The target is the bacterial large ribosomal subunit protein bL17: MRHKSSKLGFGKSAAYRKALMRELAASLVLHEKIETTVTKAKALRPYAERLVTLAKVDSVAARRKADRSIARKPALKKLFEVIGPKYKNRPGGYLRIRKTGQRAGDSGEQAIISFV

The starting design is a 66-residue minibinder: DNVIKMEAKFINYKGKDYLVFIEYDDEGNYELTLTAPPPVRGKANSKEELEEKLKELVEEYVKKYE

Co-folded model of the target and the binder:
């Protein structure tokens, strides 16, 4: 088991992670530059890069597939209408992570993840 | 450029945990999403207001959908 305990309840880690990734991807697409923990940024990068690759070809099928993995209709729209076309000719490496240092308390090391 | 910060927080209400996603900037703008079927969204205009709005968001969801 990769994560032994949930923070606030039994049995929530998988659903929680899915909901979190969908919202993080939405926020990244809408704002194009976000700050979160290094751990979340590193997990988000391959997840979001797959979405960008999917969005290079805009079709009903592609939009339906992406919709399962990104929250919010405005984010889905921007993914296909702005982000996908912008990176159409780039074979990968759409996102960069830059560490910003430690924060007070135990919130973990922070990073900025952004489109190149 | 203003960087949007992201947090996730569990709110315990009547023994059940609710996940709320928080997006915020340095200008005191907070956007809240209760990740539930259906999702419920809210806003807070200061850090001081945030804790009350988090509780209100969950209470509103429970009242309407449970």
């Amino acid at each position: 088991m990769r994560h032994k305990s949930s923070k606030l309840g039994f049995g929530k880690s998988a659903a929680y992670r899915k909901a979190l990734m969908r919202e993080l991807a939405a926020s990244l697409v809408l704002h194009e530059k976000i700050e979160t923990t290094v751990t979340k940024a590193k997990a988000l990068r391959p997840y979001a890069e797959r979405l960008v690759t999917l969005a290079k070809v805009d079709s009903v099928a592609a939009r339906r597939k992406a919709d399962r993995s990104i929250a919010r209709k405005p984010a889905l729209k921007k993914l296909f209408e702005v982000i996908g076309p912008k990176y159409k000719n780039r074979p990968g490496g759409y996102l960069r992570i830059r560490k910003t240092g430690q924060r007070a308390g135990d919130s973990g090391e922070q990073a900025i993840i952004s489109f190149v | 450029d203003n960087v949007i910060k992201m947090e996730a927080k569990f709110i315990n209400y009547k023994g059940k945990d609710y996940l709320v996603f928080i997006e915020y900037d340095d200008e005191g703008n907070y956007e809240l999403t209760l990740t539930a079927p259906p999702p419920v969204r809210g806003k807070a205009n200061s850090k001081e207001e945030l804790e009350e709005k988090l509780k209100e968001l969950v209470e509103e969801y429970v009242k309407k959908y449970e």

The site on the target combines a helical surface (Phe10, Tyr16, Ala19, Leu20, Glu23, Leu24, Ser27, His31) with strand residues (Lys33, Ile34, Glu35, Ile112) and charged loop residues (Arg72, Arg103, Asp106). Nothing here has been assayed: the structures and all effects on binding are a model's predictions. Each mutant carries changes to the binder and is compared with the reference, the best design up to that point.

Ala8Pro, in the binder's first strand, is favored by the calculation. Alanine only grazes target Leu20, whereas the proline ring rests against target Tyr16 and Lys40, suggesting that it fills space a methyl group leaves open. Binder Glu23 also gains a hydrogen bond to target His31. This mutant becomes the reference.

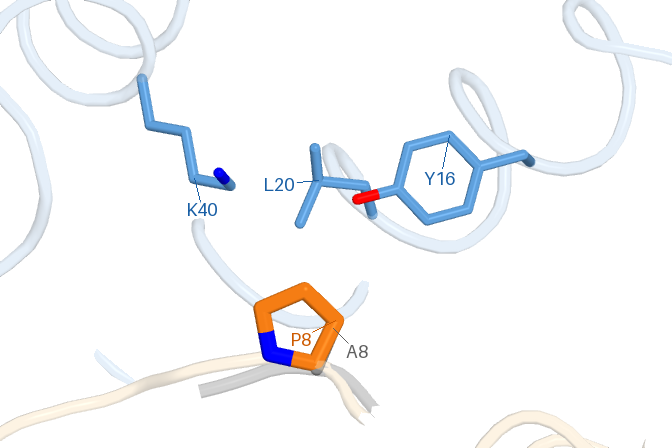
Ala8Pro, with the old side chain in gray, the new one in orange, and target Tyr16, Leu20 and Lys40 in blue. Here and below, any dashes link polar atoms that lie close in one sampled model; the discussion ignores those that don't recur across predictions.

Thr33Asn, in the third strand, makes little difference and is not kept. Threonine brushes target Glu23 and Arg72, and asparagine brushes only Arg72. Binder Arg41 loses its packing against that arginine at no evident cost.

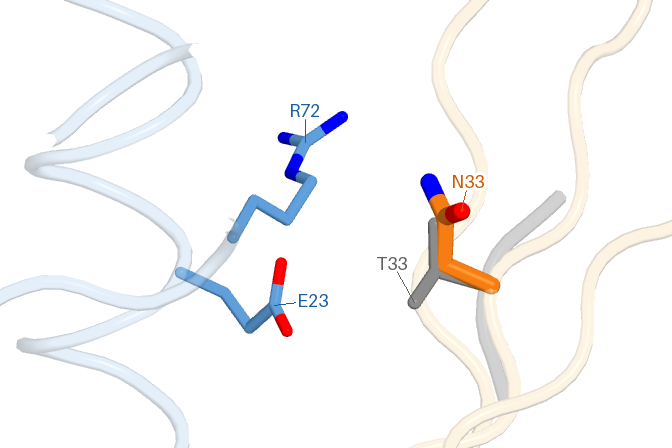
Thr33Asn beside target Glu23 and Arg72.

The calculation disfavors Phe10Leu+Glu23Asp. In the first strand, leucine gives up the phenylalanine's contact with target Tyr16. In the second, aspartate keeps the hydrogen bonds to target Ser27 and His31 and the salt bridge to Arg72, but the binder shifts and its Leu19 also leaves Tyr16. Uncovering that ring is a plausible cost, though the two changes cannot be separated.

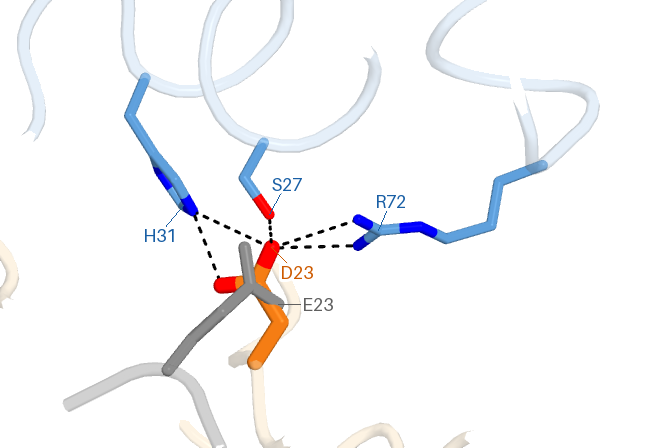
Glu23Asp with target Ser27, His31 and Arg72.

Pro37Tyr+Arg41Trp is disfavored. Loop position 37 makes no lasting contact with the target as either residue. In the fourth strand, tryptophan removes a positive charge close to target Arg72, but also loses the packing there and finds no new partner. Any relief from repulsion appears too small to pay for this pair of changes.

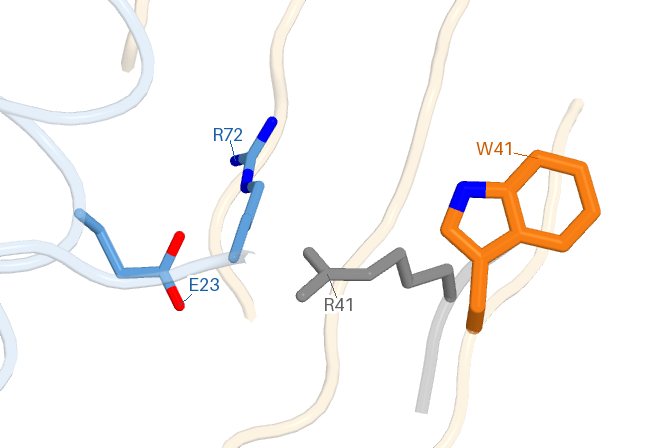
Arg41Trp with target Glu23 and Arg72.

Val3Asp is strongly disfavored. The valine, in the binder's N-terminal loop, nestles among target Lys33, Ile34, Glu35 and Ile112; with aspartate, the binder can no longer be placed reliably. A carboxylate here would probably have to shed water against nonpolar side chains while facing the like charge of Glu35.

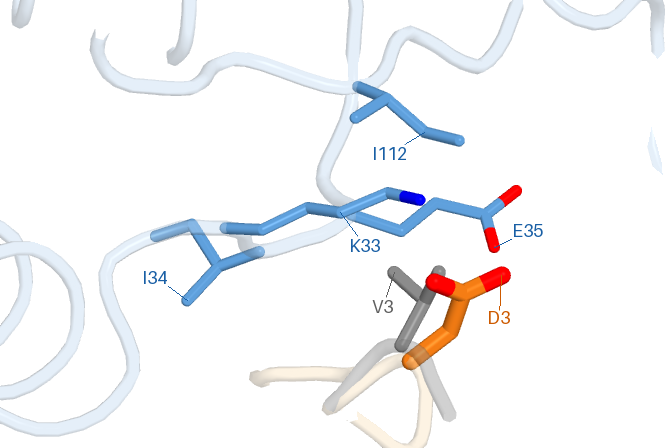
Val3Asp with target Lys33, Ile34, Glu35 and Ile112.

Ile4Asp, at the next loop position, is disfavored by a wide margin. Isoleucine lies against target His31 while its backbone hydrogen-bonds to that of target Glu35. The mutant yields no trustworthy binding mode, so one can only infer that a charged, strongly hydrated group is ill suited to this close approach of the two chains.

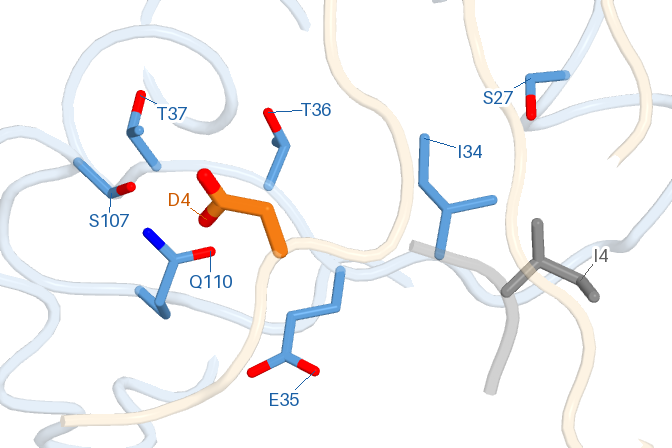
Ile4Asp, superimposed on the reference pose, with target Ser27, Ile34, Glu35, Thr36, Thr37, Ser107 and Gln110.

Met6Leu+Phe10Ser, both in the first strand, is disfavored. Leucine keeps methionine's contact with target Leu24 and the backbone bond to Glu35, trading target Glu23 and a hydrogen bond to Thr36 for contacts with Ser27 and Ile34. Serine loses target Tyr16. Both mutants lacking binder Phe10 thus fare poorly, which implicates its ring without isolating it.

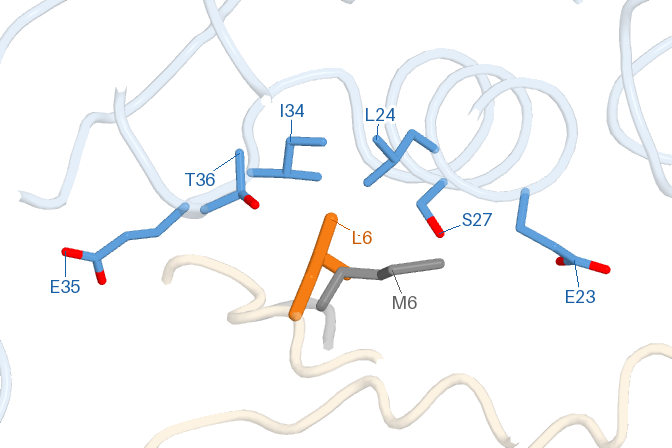
Met6Leu among target Glu23, Leu24, Ser27, Ile34, Glu35 and Thr36.

Ile4Ala is disfavored by the calculation. Alanine still touches target His31 and keeps its backbone bond to Glu35, but binder Met6 loses its own bond to that backbone and binder Pro8 leaves target Lys40. The larger, branched side chain may help seat the adjoining strand.

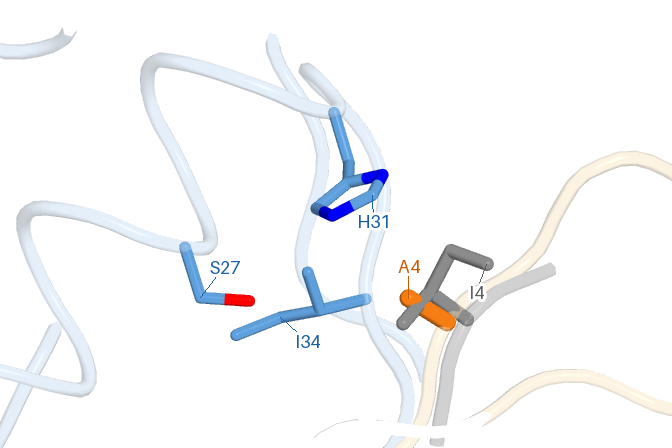
Ile4Ala with target Ser27, His31 and Ile34.

The calculation strongly disfavors Tyr18Leu, in the second strand. Neither side chain engages the target consistently, and the modest rearrangements elsewhere do not explain so large an effect. The tyrosine may support the binder's own fold.

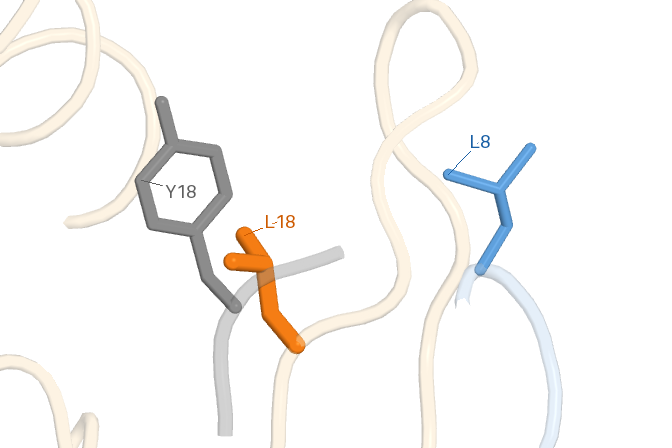
Tyr18Leu with target Leu8.

Lys5Arg+Pro8Ala is disfavored. In the first strand, arginine turns lysine's contact with target Glu35 into a salt bridge, though it approaches the like charge of target Arg103. Alanine surrenders target Tyr16 and Lys40, and binder Glu23 loses its bond to target His31. Since Ala8Pro is favored on its own, reversing it could account for the result.

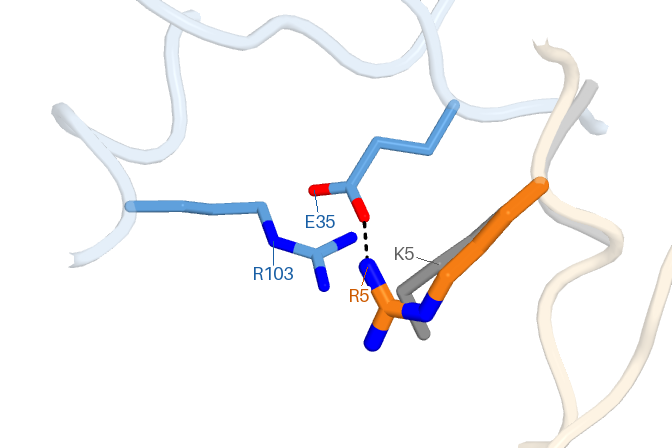
Lys5Arg with target Glu35 and Arg103.

The calculation is essentially indifferent to Lys16Glu, and the reference stands. This second-strand lysine has no regular partner on the target, while glutamate touches target Lys7 and hydrogen-bonds to its backbone. Such a peripheral bond may do little more than replace one to water.

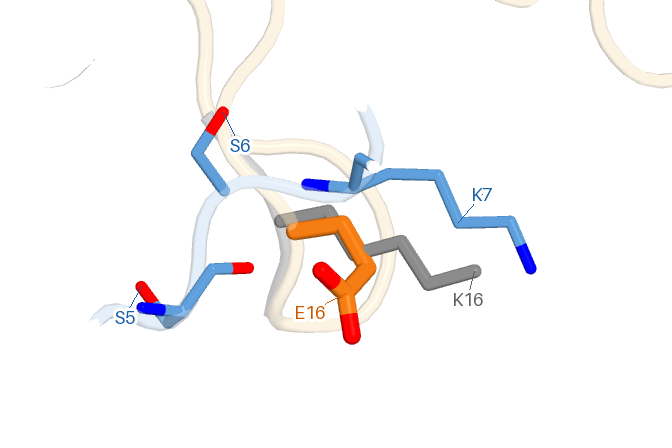
Lys16Glu with target Ser5, Ser6 and Lys7.

Val3Ser+Tyr61Leu comes out disfavored. Serine retains target Lys33 but lets go of Ile34, Glu35 and Ile112, and a new salt bridge from binder Asp1 to Lys33 does not rescue the mutant. Lost nonpolar packing is a likely cause. Position 61, in the binder's helix, stays off the interface, but an effect through the fold cannot be excluded.

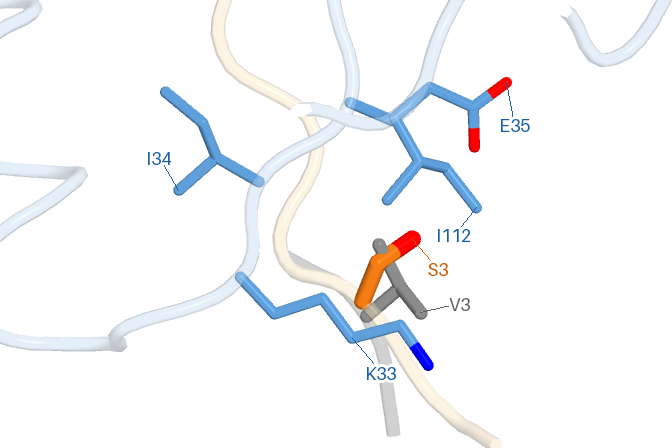
Val3Ser with target Lys33, Ile34, Glu35 and Ile112.

Ile4Met is disfavored. Methionine preserves the contact with target His31 and the backbone bond to Glu35, yet the hydrogen bond from binder Glu23 to His31 disappears. Taken with aspartate and alanine, this suggests that position 4 depends on isoleucine's branched shape as well as its hydrophobicity.

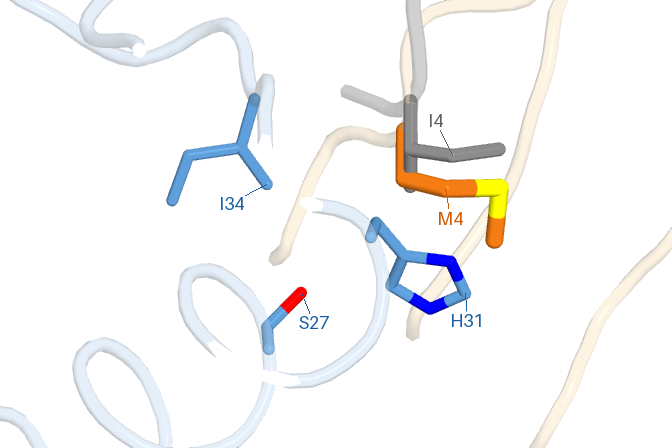
Ile4Met with target Ser27, His31 and Ile34.

The calculation disfavors Pro8Phe+Gly15Thr. Phenylalanine keeps target Lys40 and reaches Leu20 and Leu24, but abandons Tyr16, while binder Phe21 leaves target Ala19. Loop position 15 has no stable target contact before or after, although replacing a glycine can strain a turn. Either change could be responsible.

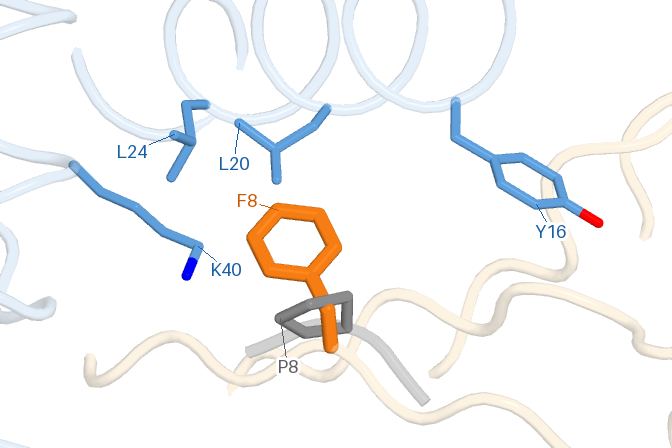
Pro8Phe with target Tyr16, Leu20, Leu24 and Lys40.

Pro8Trp, made alone, is disfavored. The indole meets target Leu20 and Lys40 but misses Tyr16, and the binder shifts, parting its Met6 from target Glu23 and its Phe21 from target Ala19. Of the residues tried here, only proline engages Tyr16, so fit seems to count for more than bulk.

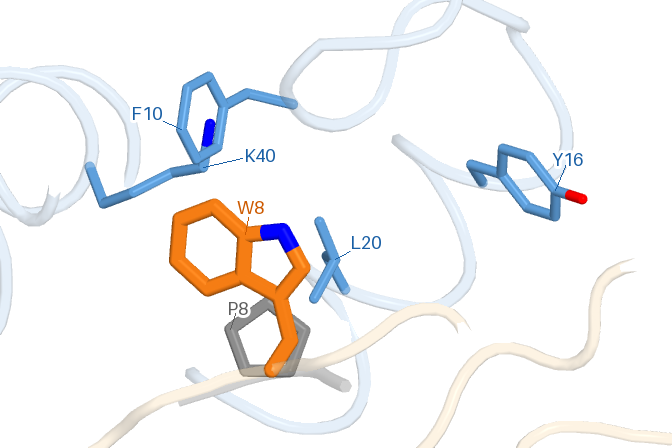
Pro8Trp with target Phe10, Tyr16, Leu20 and Lys40.

Thr35Tyr, in a binder loop, is favored and joins Pro8 in the reference. Threonine leans on target Glu23, whereas tyrosine reaches target Phe10 and Ala19, nonpolar partners that probably suit its ring. Binder Pro8 also gains target Leu20, binder Phe10 meets target Gly11, and binder Asp1 forms a salt bridge with target Lys33.

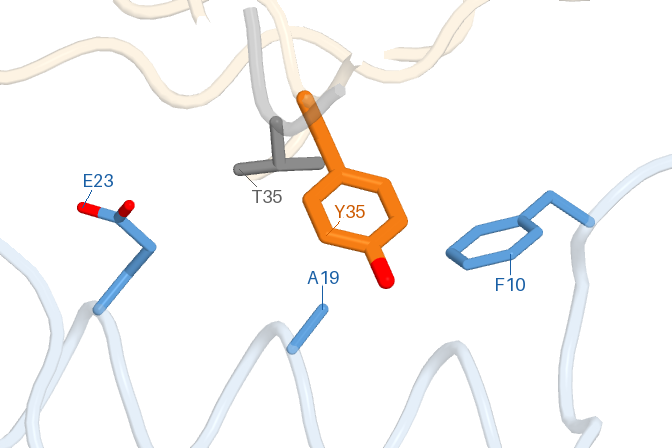
Thr35Tyr with target Phe10, Ala19 and Glu23.

Val3Ile+Lys5Arg is favored by the calculation, and both changes are kept. Of valine's target partners, isoleucine retains only Glu35, but binder Ile4 now takes up target Ile34. Arginine maintains the salt bridge to Glu35 that lysine makes in this reference and adds contact with target Arg103; guanidinium groups can stack despite their like charge. These gains may outweigh the loss of binder Met6's backbone bond to Glu35 and of binder Pro8's contact with target Lys40, but neither change can be credited alone.

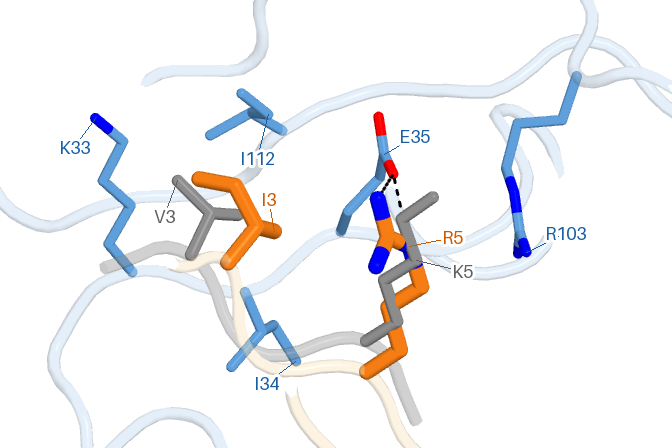
Val3Ile+Lys5Arg with target Lys33, Ile34, Glu35, Arg103 and Ile112.

The best design overall, Val3Ile+Lys5Arg+Ala8Pro+Thr35Tyr, is strongly favored over the start, and its interface is predicted with confidence. Its sequence is: DNIIRMEPKFINYKGKDYLVFIEYDDEGNYELTLYAPPPVRGKANSKEELEEKLKELVEEYVKKYE

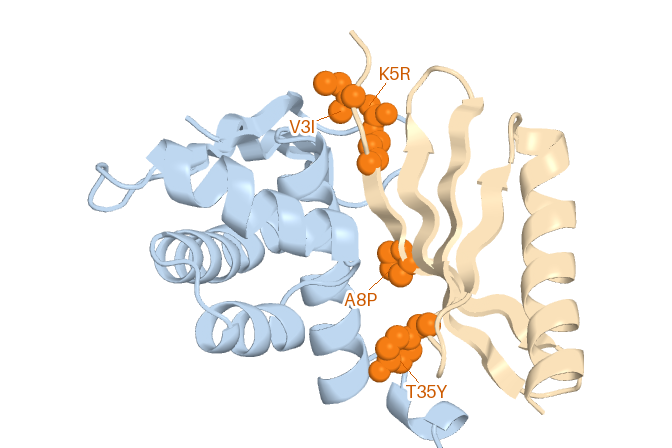
The final complex, with the target in pale blue, the binder in pale orange and the changed side chains as orange spheres.

Against the target's strand, the predictions favor branched, nonpolar side chains at binder positions 3 and 4, with the backbone of Ile4 bonded to target Glu35 and a basic residue at position 5 pairing with that glutamate. Across the target's helical surface, from Tyr16 to Leu24, they favor a compact proline at binder position 8 and a tyrosine at 35, within a nonpolar face completed by binder Met6, Phe10, Leu19 and Phe21. Polar contacts border this face: binder Glu23 engages target Ser27, His31 and Arg72, while binder Glu7 and Tyr24 engage target Arg103. The roles of binder residues 7, 19, 21 and 24 rest on modelled contacts alone.

The predictions argue most strongly against aspartate at binder position 3 or 4, and against leucine in place of Tyr18, even though that residue lies off the interface. They also disfavor a smaller or unbranched residue at 4, alanine or a bulky aromatic at 8 and, less certainly, loss of the ring at 10. An added contact is not in itself an improvement: the favored designs extend their packing while keeping target Tyr16 and His31 engaged.